# Mutating a nanobody against a bacterial RNA recognition motif protein

The target is an RNA recognition motif-containing protein from Paraburkholderia rhizosphaerae. The site lies mainly across its beta strands and neighboring loops, including the C-terminal tail.

Target sequence: MAGAIVSKEADMGELWVSNIQKEVSDDEIRKFLCGYGFPSFDWIQRIDGTGASPAALLGFDTVHGYALRNLQPRVHNLFWKNRRVTVQVLPERDEY

The binder is a 120-residue nanobody, which starts as: QVQLQESGGGLVQPGGSLRLSCTASESDIFVYRMGWYRQISGKERELVARIRSVGGKTDYSDSVKGRFTITRDNTKNTVYLQMNSLKRGDTAVYYCNADFFKDNILQNIWGQGTQVTVSS

Predicted structure:
Amino acid sequence: MAGAIVSKEADMGELWVSNIQKEVSDDEIRKFLCGYGFPSFDWIQRIDGTGASPAALLGFDTVHGYALRNLQPRVHNLFWKNRRVTVQVLPERDEY
Amino acid sequence: QVQLQESGGGLVQPGGSLRLSCTASESDIFVYRMGWYRQISGKERELVARIRSVGGKTDYSDSVKGRFTITRDNTKNTVYLQMNSLKRGDTAVYYCNADFFKDNILQNIWGQGTQVTVSS
């Protein structure tokens, strides 16, 4: 497990990874992110039909979003599997 | 432009019930989280209830747990808030809020708000 800051039992982090072709397997995505220092995601949902390139939503049940934000720049805008991959960390709480 | 359509507010006596609904206006989006916030007069807007699209995980404020239930219509971008055992302290403007992706861009939007008044 990465050296993430563990702040609360219920804290989790989520990543939106876009521009990933449907043919790229979940395991390929896992290996890609882990190769750049991410912990292994706990679940993945493939997202299609938003009028944009295919994406994946990734959940990390025990990894705080702060830790994911520190890792996000390592992979955001990388060219991988013939596409420029974009990575966004989803907010865990509203700042309103 | 995505908009939220809210309905269901009104005047109710203590102990009564209301059901709020909120629908995001477009079909080419992925709504990852929707919920309800409220603003009690003189206070800051606070979370009431929130539900995620994947896994259906819910978050409730302590003040409404056991009385309010948020649900999601899986066939459309609609959430409902069933409000039971209403108290005078639940009087507030209730705002729908949605986090969604459109063209892989995360956006957050608010509804216009609906008044809930609990009064004898």

Residues are numbered sequentially along each chain, without an antibody numbering scheme. All structures here are computed, so every effect on binding is a prediction rather than a measurement.

At the start, binder Phe30, Val54 and Phe101, one from each of the three binding loops (CDRs), cover a surface that includes target Trp16, Trp43, Leu57 and Leu90. Binder arginines pair with target Glu14 and Asp94. Each trial modifies the current lead, meaning the best design so far, and is compared with it.

## Trial 1: Asn97 to Asp and Phe101 to Tyr

Changing Asn97 to Asp and Phe101 to Tyr, both in CDR3, is predicted to be severely damaging. Phe101 rests against target Trp16 and Leu90, whereas tyrosine keeps only Trp16. Position 97 has no stable target contact in either form, but binder Tyr37 loses its hold on target Asp94. The added hydroxyl may suit the nonpolar patch poorly, or the added charge may disfavor the acidic tail. Neither mutation is kept.

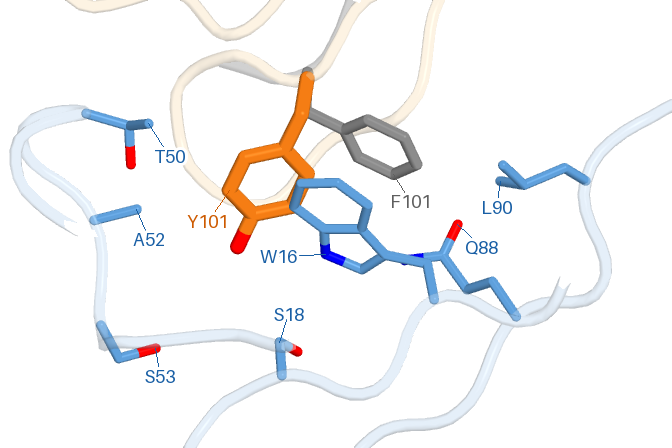
Phe101 to Tyr, with the old side chain in gray, the new one in orange and target residues, including Trp16 and Leu90, in blue. Each close-up shows one of several predicted models, with close polar atoms joined by dashes; the discussion ignores those that don't recur across predictions.

## Trial 2: Phe30 to Ile and Arg52 to Leu

The predicted effect of Phe30 to Ile in CDR1 with Arg52 to Leu in CDR2 is negative. Position 30 leaves target Trp16, Ile47 and Leu57 for Gly49. Position 52 trades a salt bridge with target Glu14 for nonpolar contact with Trp43 and Leu57. The nanobody also sits differently on the target, so these changes may reflect more than local fit.

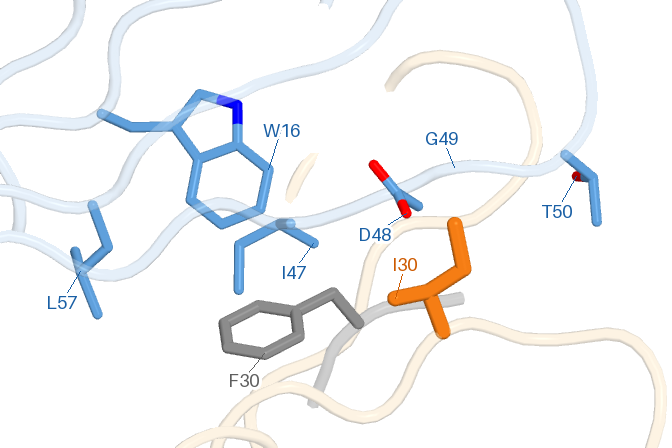
Phe30 to Ile, with target Trp16, Ile47, Gly49 and Leu57.

## Trial 3: Arg52 to Gln and Asn104 to Arg

Arg52 to Gln, paired with Asn104 to Arg in CDR3, is predicted to be deleterious. Glutamine reduces the salt bridge with target Glu14 to a hydrogen bond. Asn104 hydrogen-bonds to target Trp16 and Ser53, while arginine merely leans on Asn19 and Ser53, though its backbone still bonds to Gln88. Either loss could contribute, and the starting design remains the current lead.

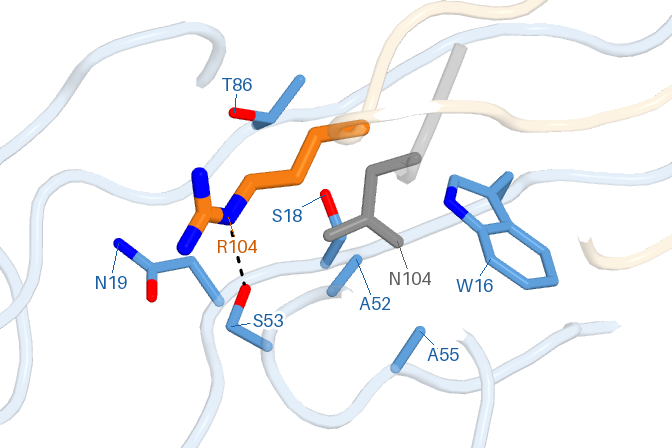
Asn104 to Arg, with target Trp16, Asn19 and Ser53.

## Trial 4: Asp103 to Ala

Mutating Asp103 to Ala in CDR3 is predicted to be beneficial. The aspartate only grazes the target loop of Thr50, Gly51 and Ala52. With alanine, the backbones of binder residues 103 and 104 both hydrogen-bond to target Thr50, although binder Tyr32 loses its bond to the backbone of target Pro91.

A small, uncharged side chain plausibly lets the two loops settle together, so a mutation can help through contacts that its side chain never makes. Ala103 is carried forward in the current lead.

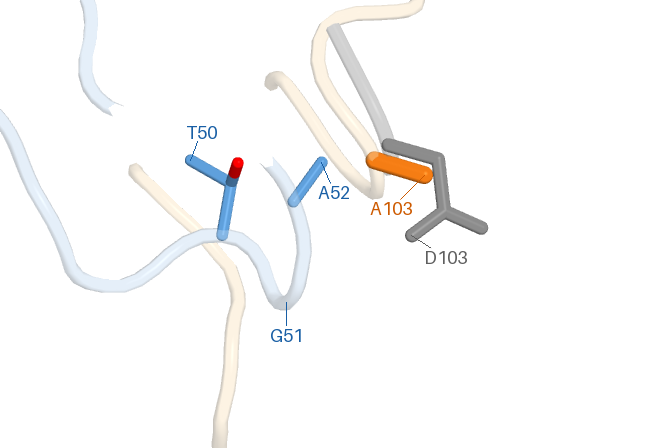
Asp103 to Ala, with target Thr50, Gly51 and Ala52.

## Trial 5: Asp99 to Ser and Phe101 to Trp

Together, Asp99 to Ser and Phe101 to Trp in CDR3 are predicted to be damaging. Neither residue at 99 engages the target consistently. Tryptophan retains target Trp16 and Leu90 and adds Gln88, but the backbone bond from binder Asn104 to target Thr50 disappears. The larger ring may displace CDR3, or Asp99 may help shape it. The pair is discarded.

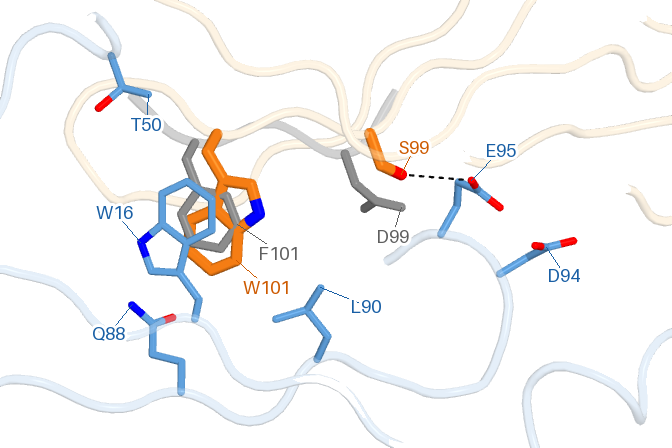
Phe101 to Trp and Asp99 to Ser, with target Trp16, Gln88, Leu90 and Asp94.

## Trial 6: Arg50 to Leu

Arg50 to Leu in CDR2 is predicted to be neutral. Arginine forms a salt bridge with target Asp94 and a hydrogen bond to the Glu92 backbone. Leucine gives up both and just brushes target Arg93, which binder Asp59 now contacts. The bridge seems dispensable, perhaps because pairing charges barely repays the cost of removing their water. The current lead keeps Arg50.

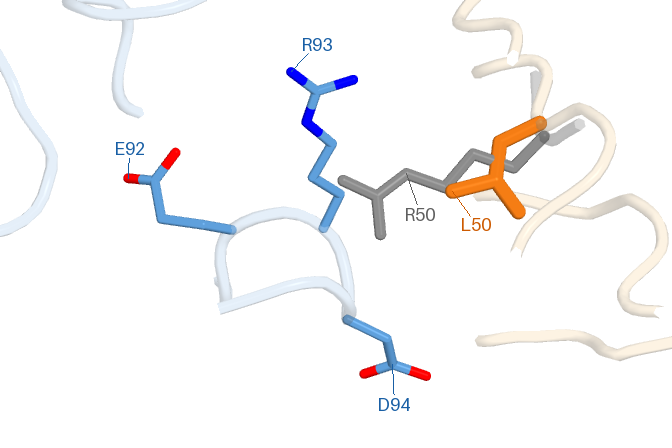
Arg50 to Leu, with target Glu92, Arg93 and Asp94.

## Trial 7: Arg52 to His

The mutation Arg52 to His is predicted to be tolerated, with no clear gain. The salt bridge to target Glu14 goes, as do the links from binder Tyr37 and Arg50 to target Asp94. Histidine itself hardly reaches target Arg93, but binder Thr58 and Asp59 engage that residue through a backbone hydrogen bond and a salt bridge. These gains may offset the losses. Arg52 stays.

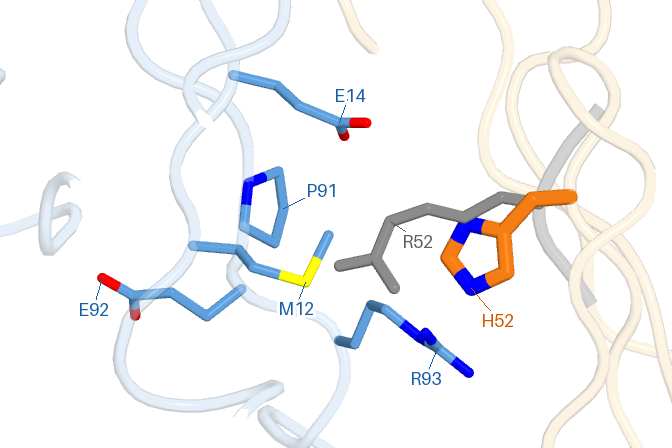
Arg52 to His, with target Glu14 and Arg93.

## Trial 8: Arg33 to Tyr

For Arg33 to Tyr in CDR1, the predicted effect is negative. Arginine hydrogen-bonds to the backbone of target Pro91 and Glu92, whereas tyrosine lies against Arg93. Binder Tyr37 and Arg50 lose target Asp94, and Arg50 ends up near the like charge of target Arg93. Since trial 7 loses the same Asp94 contacts without a net penalty, the missing backbone bonds or the repulsion may explain the difference.

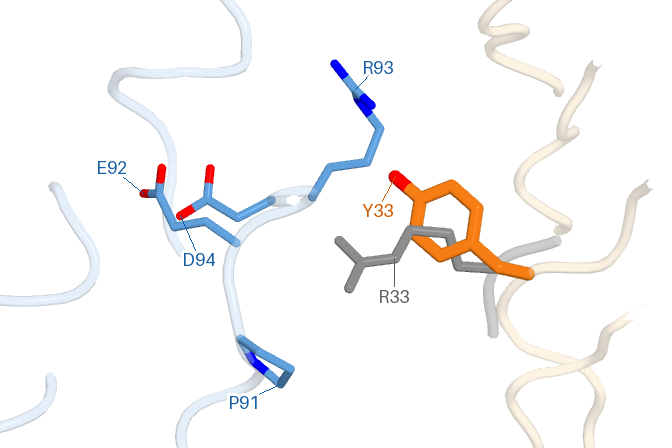
Arg33 to Tyr, with target Pro91, Glu92, Arg93 and Asp94.

## Trial 9: Phe30 to Leu

On its own, Phe30 to Leu is predicted to be strongly deleterious. Leucine still meets target Trp16 and Ile47 but no longer Leu57. The effect spreads: binder Asn104 loses target Trp16 and Ser18, and binder Tyr37 loses its hydrogen bond to target Asp94. The flat phenyl ring probably seats the surrounding interface in a way that a smaller, branched hydrophobic group cannot.

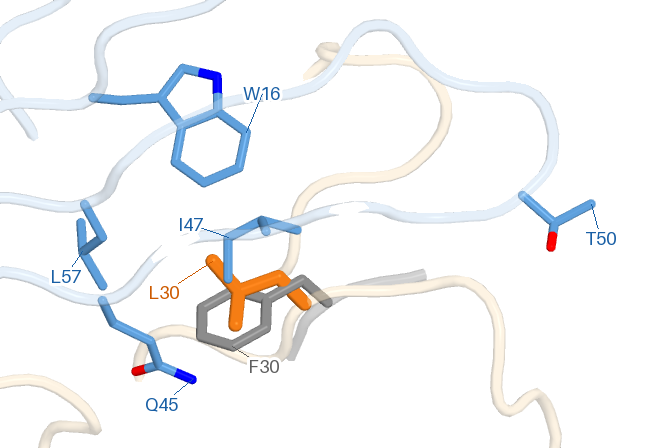
Phe30 to Leu, with target Trp16, Ile47 and Leu57.

## Trial 10: Asn104 to Gln

Lengthening Asn104 to Gln is predicted to be damaging. Asparagine hydrogen-bonds to target Trp16 and Ser53 and, through its backbone, to Thr50 and Gln88. Glutamine makes none of these bonds and simply rests on target Ser18 and Ala52. The amide group is the same, so one extra methylene apparently carries it out of register with its partners.

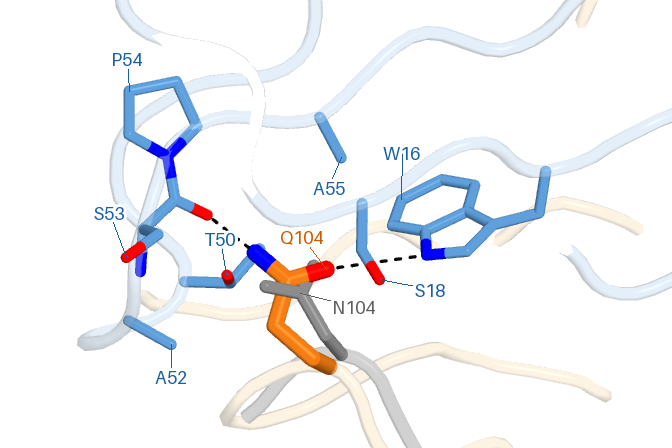
Asn104 to Gln, with target Trp16, Ser18, Ala52 and Ser53.

## Trial 11: Arg52 to Leu and Asn104 to Gln

Combining Arg52 to Leu with Asn104 to Gln has a strongly negative predicted effect. Leucine again exchanges target Glu14 for Trp43 and Leu57, and glutamine bonds only to target Ser53. The nanobody shifts, separating its Phe30 from target Leu57 and its Tyr37 from target Asp94. The drop exceeds that for Gln104 alone, suggesting that leucine adds harm here, perhaps by drawing CDR2 toward the nonpolar patch.

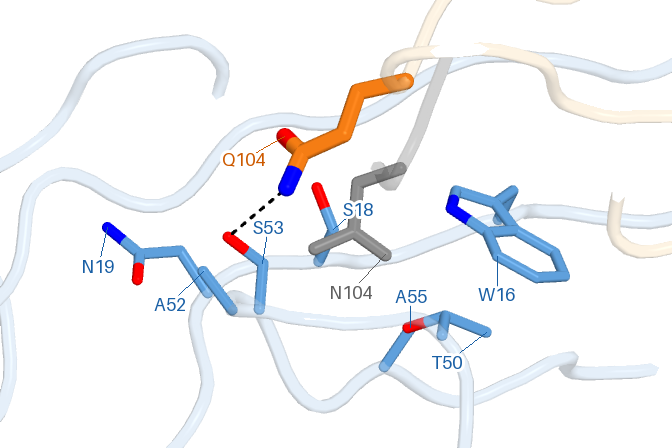
Asn104 to Gln, with target Trp16, Ser18, Thr50 and Ser53.

## Trial 12: Asn97 to Leu

Asn97 to Leu is predicted to be neutral. Asparagine has no lasting partner on the target, and leucine makes only glancing contact with target Tyr96. The position appears too peripheral for the added hydrophobic surface to matter, and the current lead is unchanged.

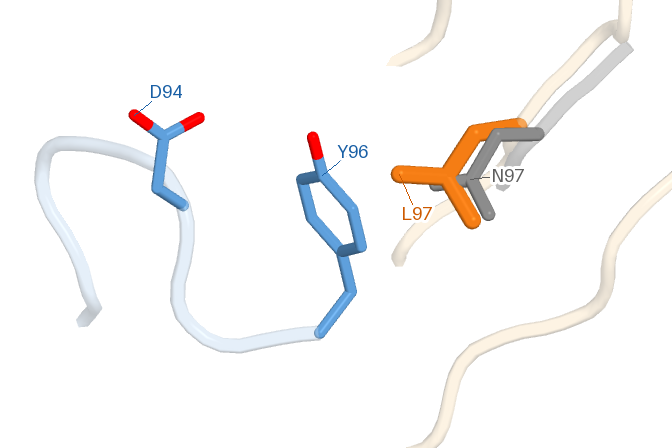
Asn97 to Leu, with target Asp94 and Tyr96.

## Trial 13: Phe30 to Trp and Asn104 to Tyr

Enlarging both Phe30 to Trp and Asn104 to Tyr is predicted to be highly damaging. Tryptophan preserves the contacts with target Trp16, Ile47 and Leu57. Tyrosine keeps target Ser18 and the backbone bond to Gln88 but loses the bonds to Trp16, Thr50 and Ser53. That casts suspicion on position 104, although a cost from Trp30 cannot be excluded.

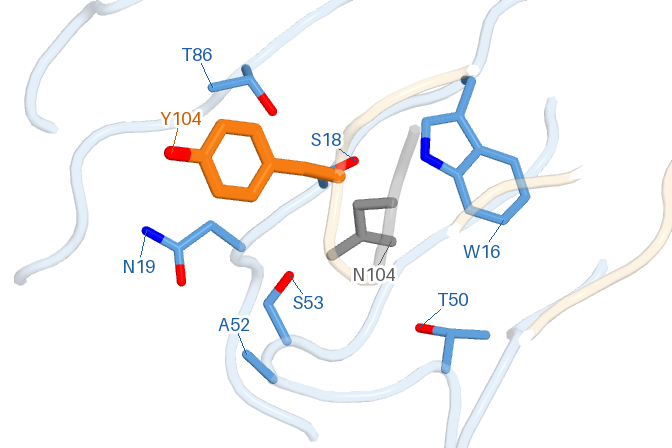
Asn104 to Tyr, with target Trp16, Ser18, Thr50 and Ser53.

## Trial 14: Tyr32 to Gly

The predicted effect of Tyr32 to Gly in CDR1 is sharply negative. Tyrosine lies against target Leu90, and glycine offers nothing in its place. The nanobody moves, picking up contacts with target Asp11, Ile44 and Gln45 while its Asn104 loses target Thr50. Both the missing side chain and a more flexible loop could be responsible.

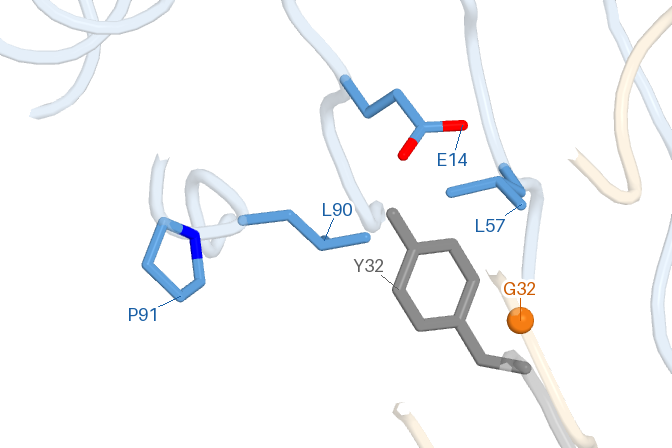
Tyr32 to Gly, with target Glu14, Leu90 and Pro91.

## Trial 15: Tyr32 to Arg and Phe101 to Ile

Together, Tyr32 to Arg and Phe101 to Ile are predicted to be advantageous. Arginine keeps the contact with target Leu90, adds salt bridges to Glu14 and Glu92, and hydrogen-bonds to the Pro91 backbone. Isoleucine covers target Trp16 and Leu90 as phenylalanine does. Binder Arg52 also gains target Glu92, while binder Asn104 gains target Thr86 but loses Ser18, Thr50 and the Ser53 backbone.

Arginine's hydrocarbon stem and charged tip seem well matched to a leucine flanked by acids, but neither mutation is tested alone, so the credit belongs to the pair. Both enter the current lead.

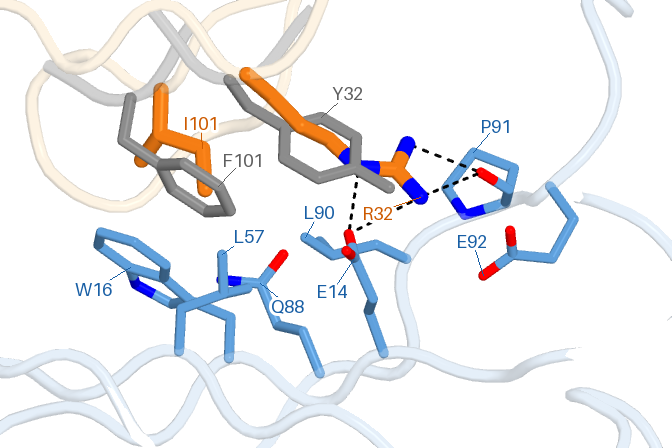
Tyr32 to Arg and Phe101 to Ile, with target Glu14, Trp16, Leu90 and Glu92.

## Trial 16: Asp59 to Tyr

Changing Asp59 to Tyr in CDR2 is predicted to be neutral. Aspartate sits near the like charge of target Glu9, whereas tyrosine touches target Ser7. Removing the apparent repulsion brings no clear gain, possibly because water already screens it. Asp59 stays.

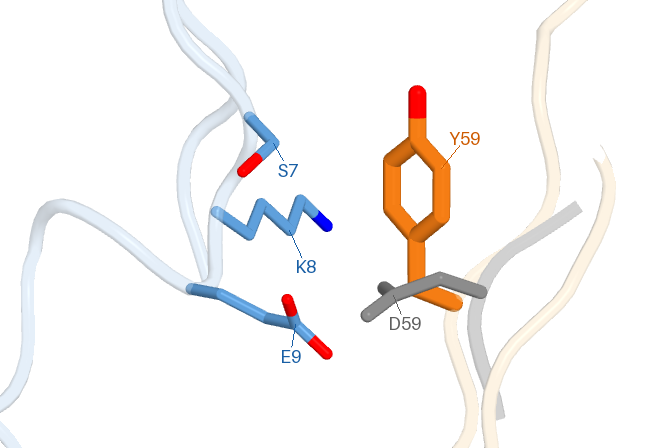
Asp59 to Tyr, with target Ser7, Lys8 and Glu9.

## The final design

The best design comes from trial 15 and carries Tyr32 to Arg, Phe101 to Ile and Asp103 to Ala. It is predicted to be far better than the start, with moderate confidence in the modeled interface.

Final sequence: QVQLQESGGGLVQPGGSLRLSCTASESDIFVRRMGWYRQISGKERELVARIRSVGGKTDYSDSVKGRFTITRDNTKNTVYLQMNSLKRGDTAVYYCNADFIKANILQNIWGQGTQVTVSS

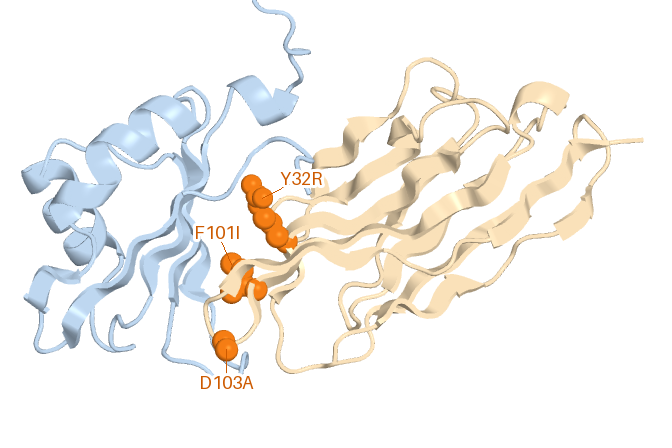
The final complex, with the target in pale blue, the binder in pale orange and side chains that differ from the start as orange spheres.

## What this target wants from a binder

The predictions favor well-fitted nonpolar cover around target Trp16: phenylalanine at binder position 30, reaching target Ile47 and Leu57, and isoleucine or phenylalanine at 101, reaching target Leu90. Nearby, they favor the short amide of binder Asn104 and a small alanine at 103, beside the target's Thr50 loop.

Toward target Glu14 and the acidic tail, they favor arginine at binder position 32, as tested alongside Ile101, and at 33, where it bonds to the target backbone. Binder positions 50, 52, 59 and 97 each accept a substitution without clear benefit.

The changes to avoid, by these predictions, are leucine at binder position 30, glycine at 32, tyrosine at 33 and longer side chains at 104. Leucine at 52 and larger aromatics at 30 or 101 also warrant caution, though they appear only in paired mutations.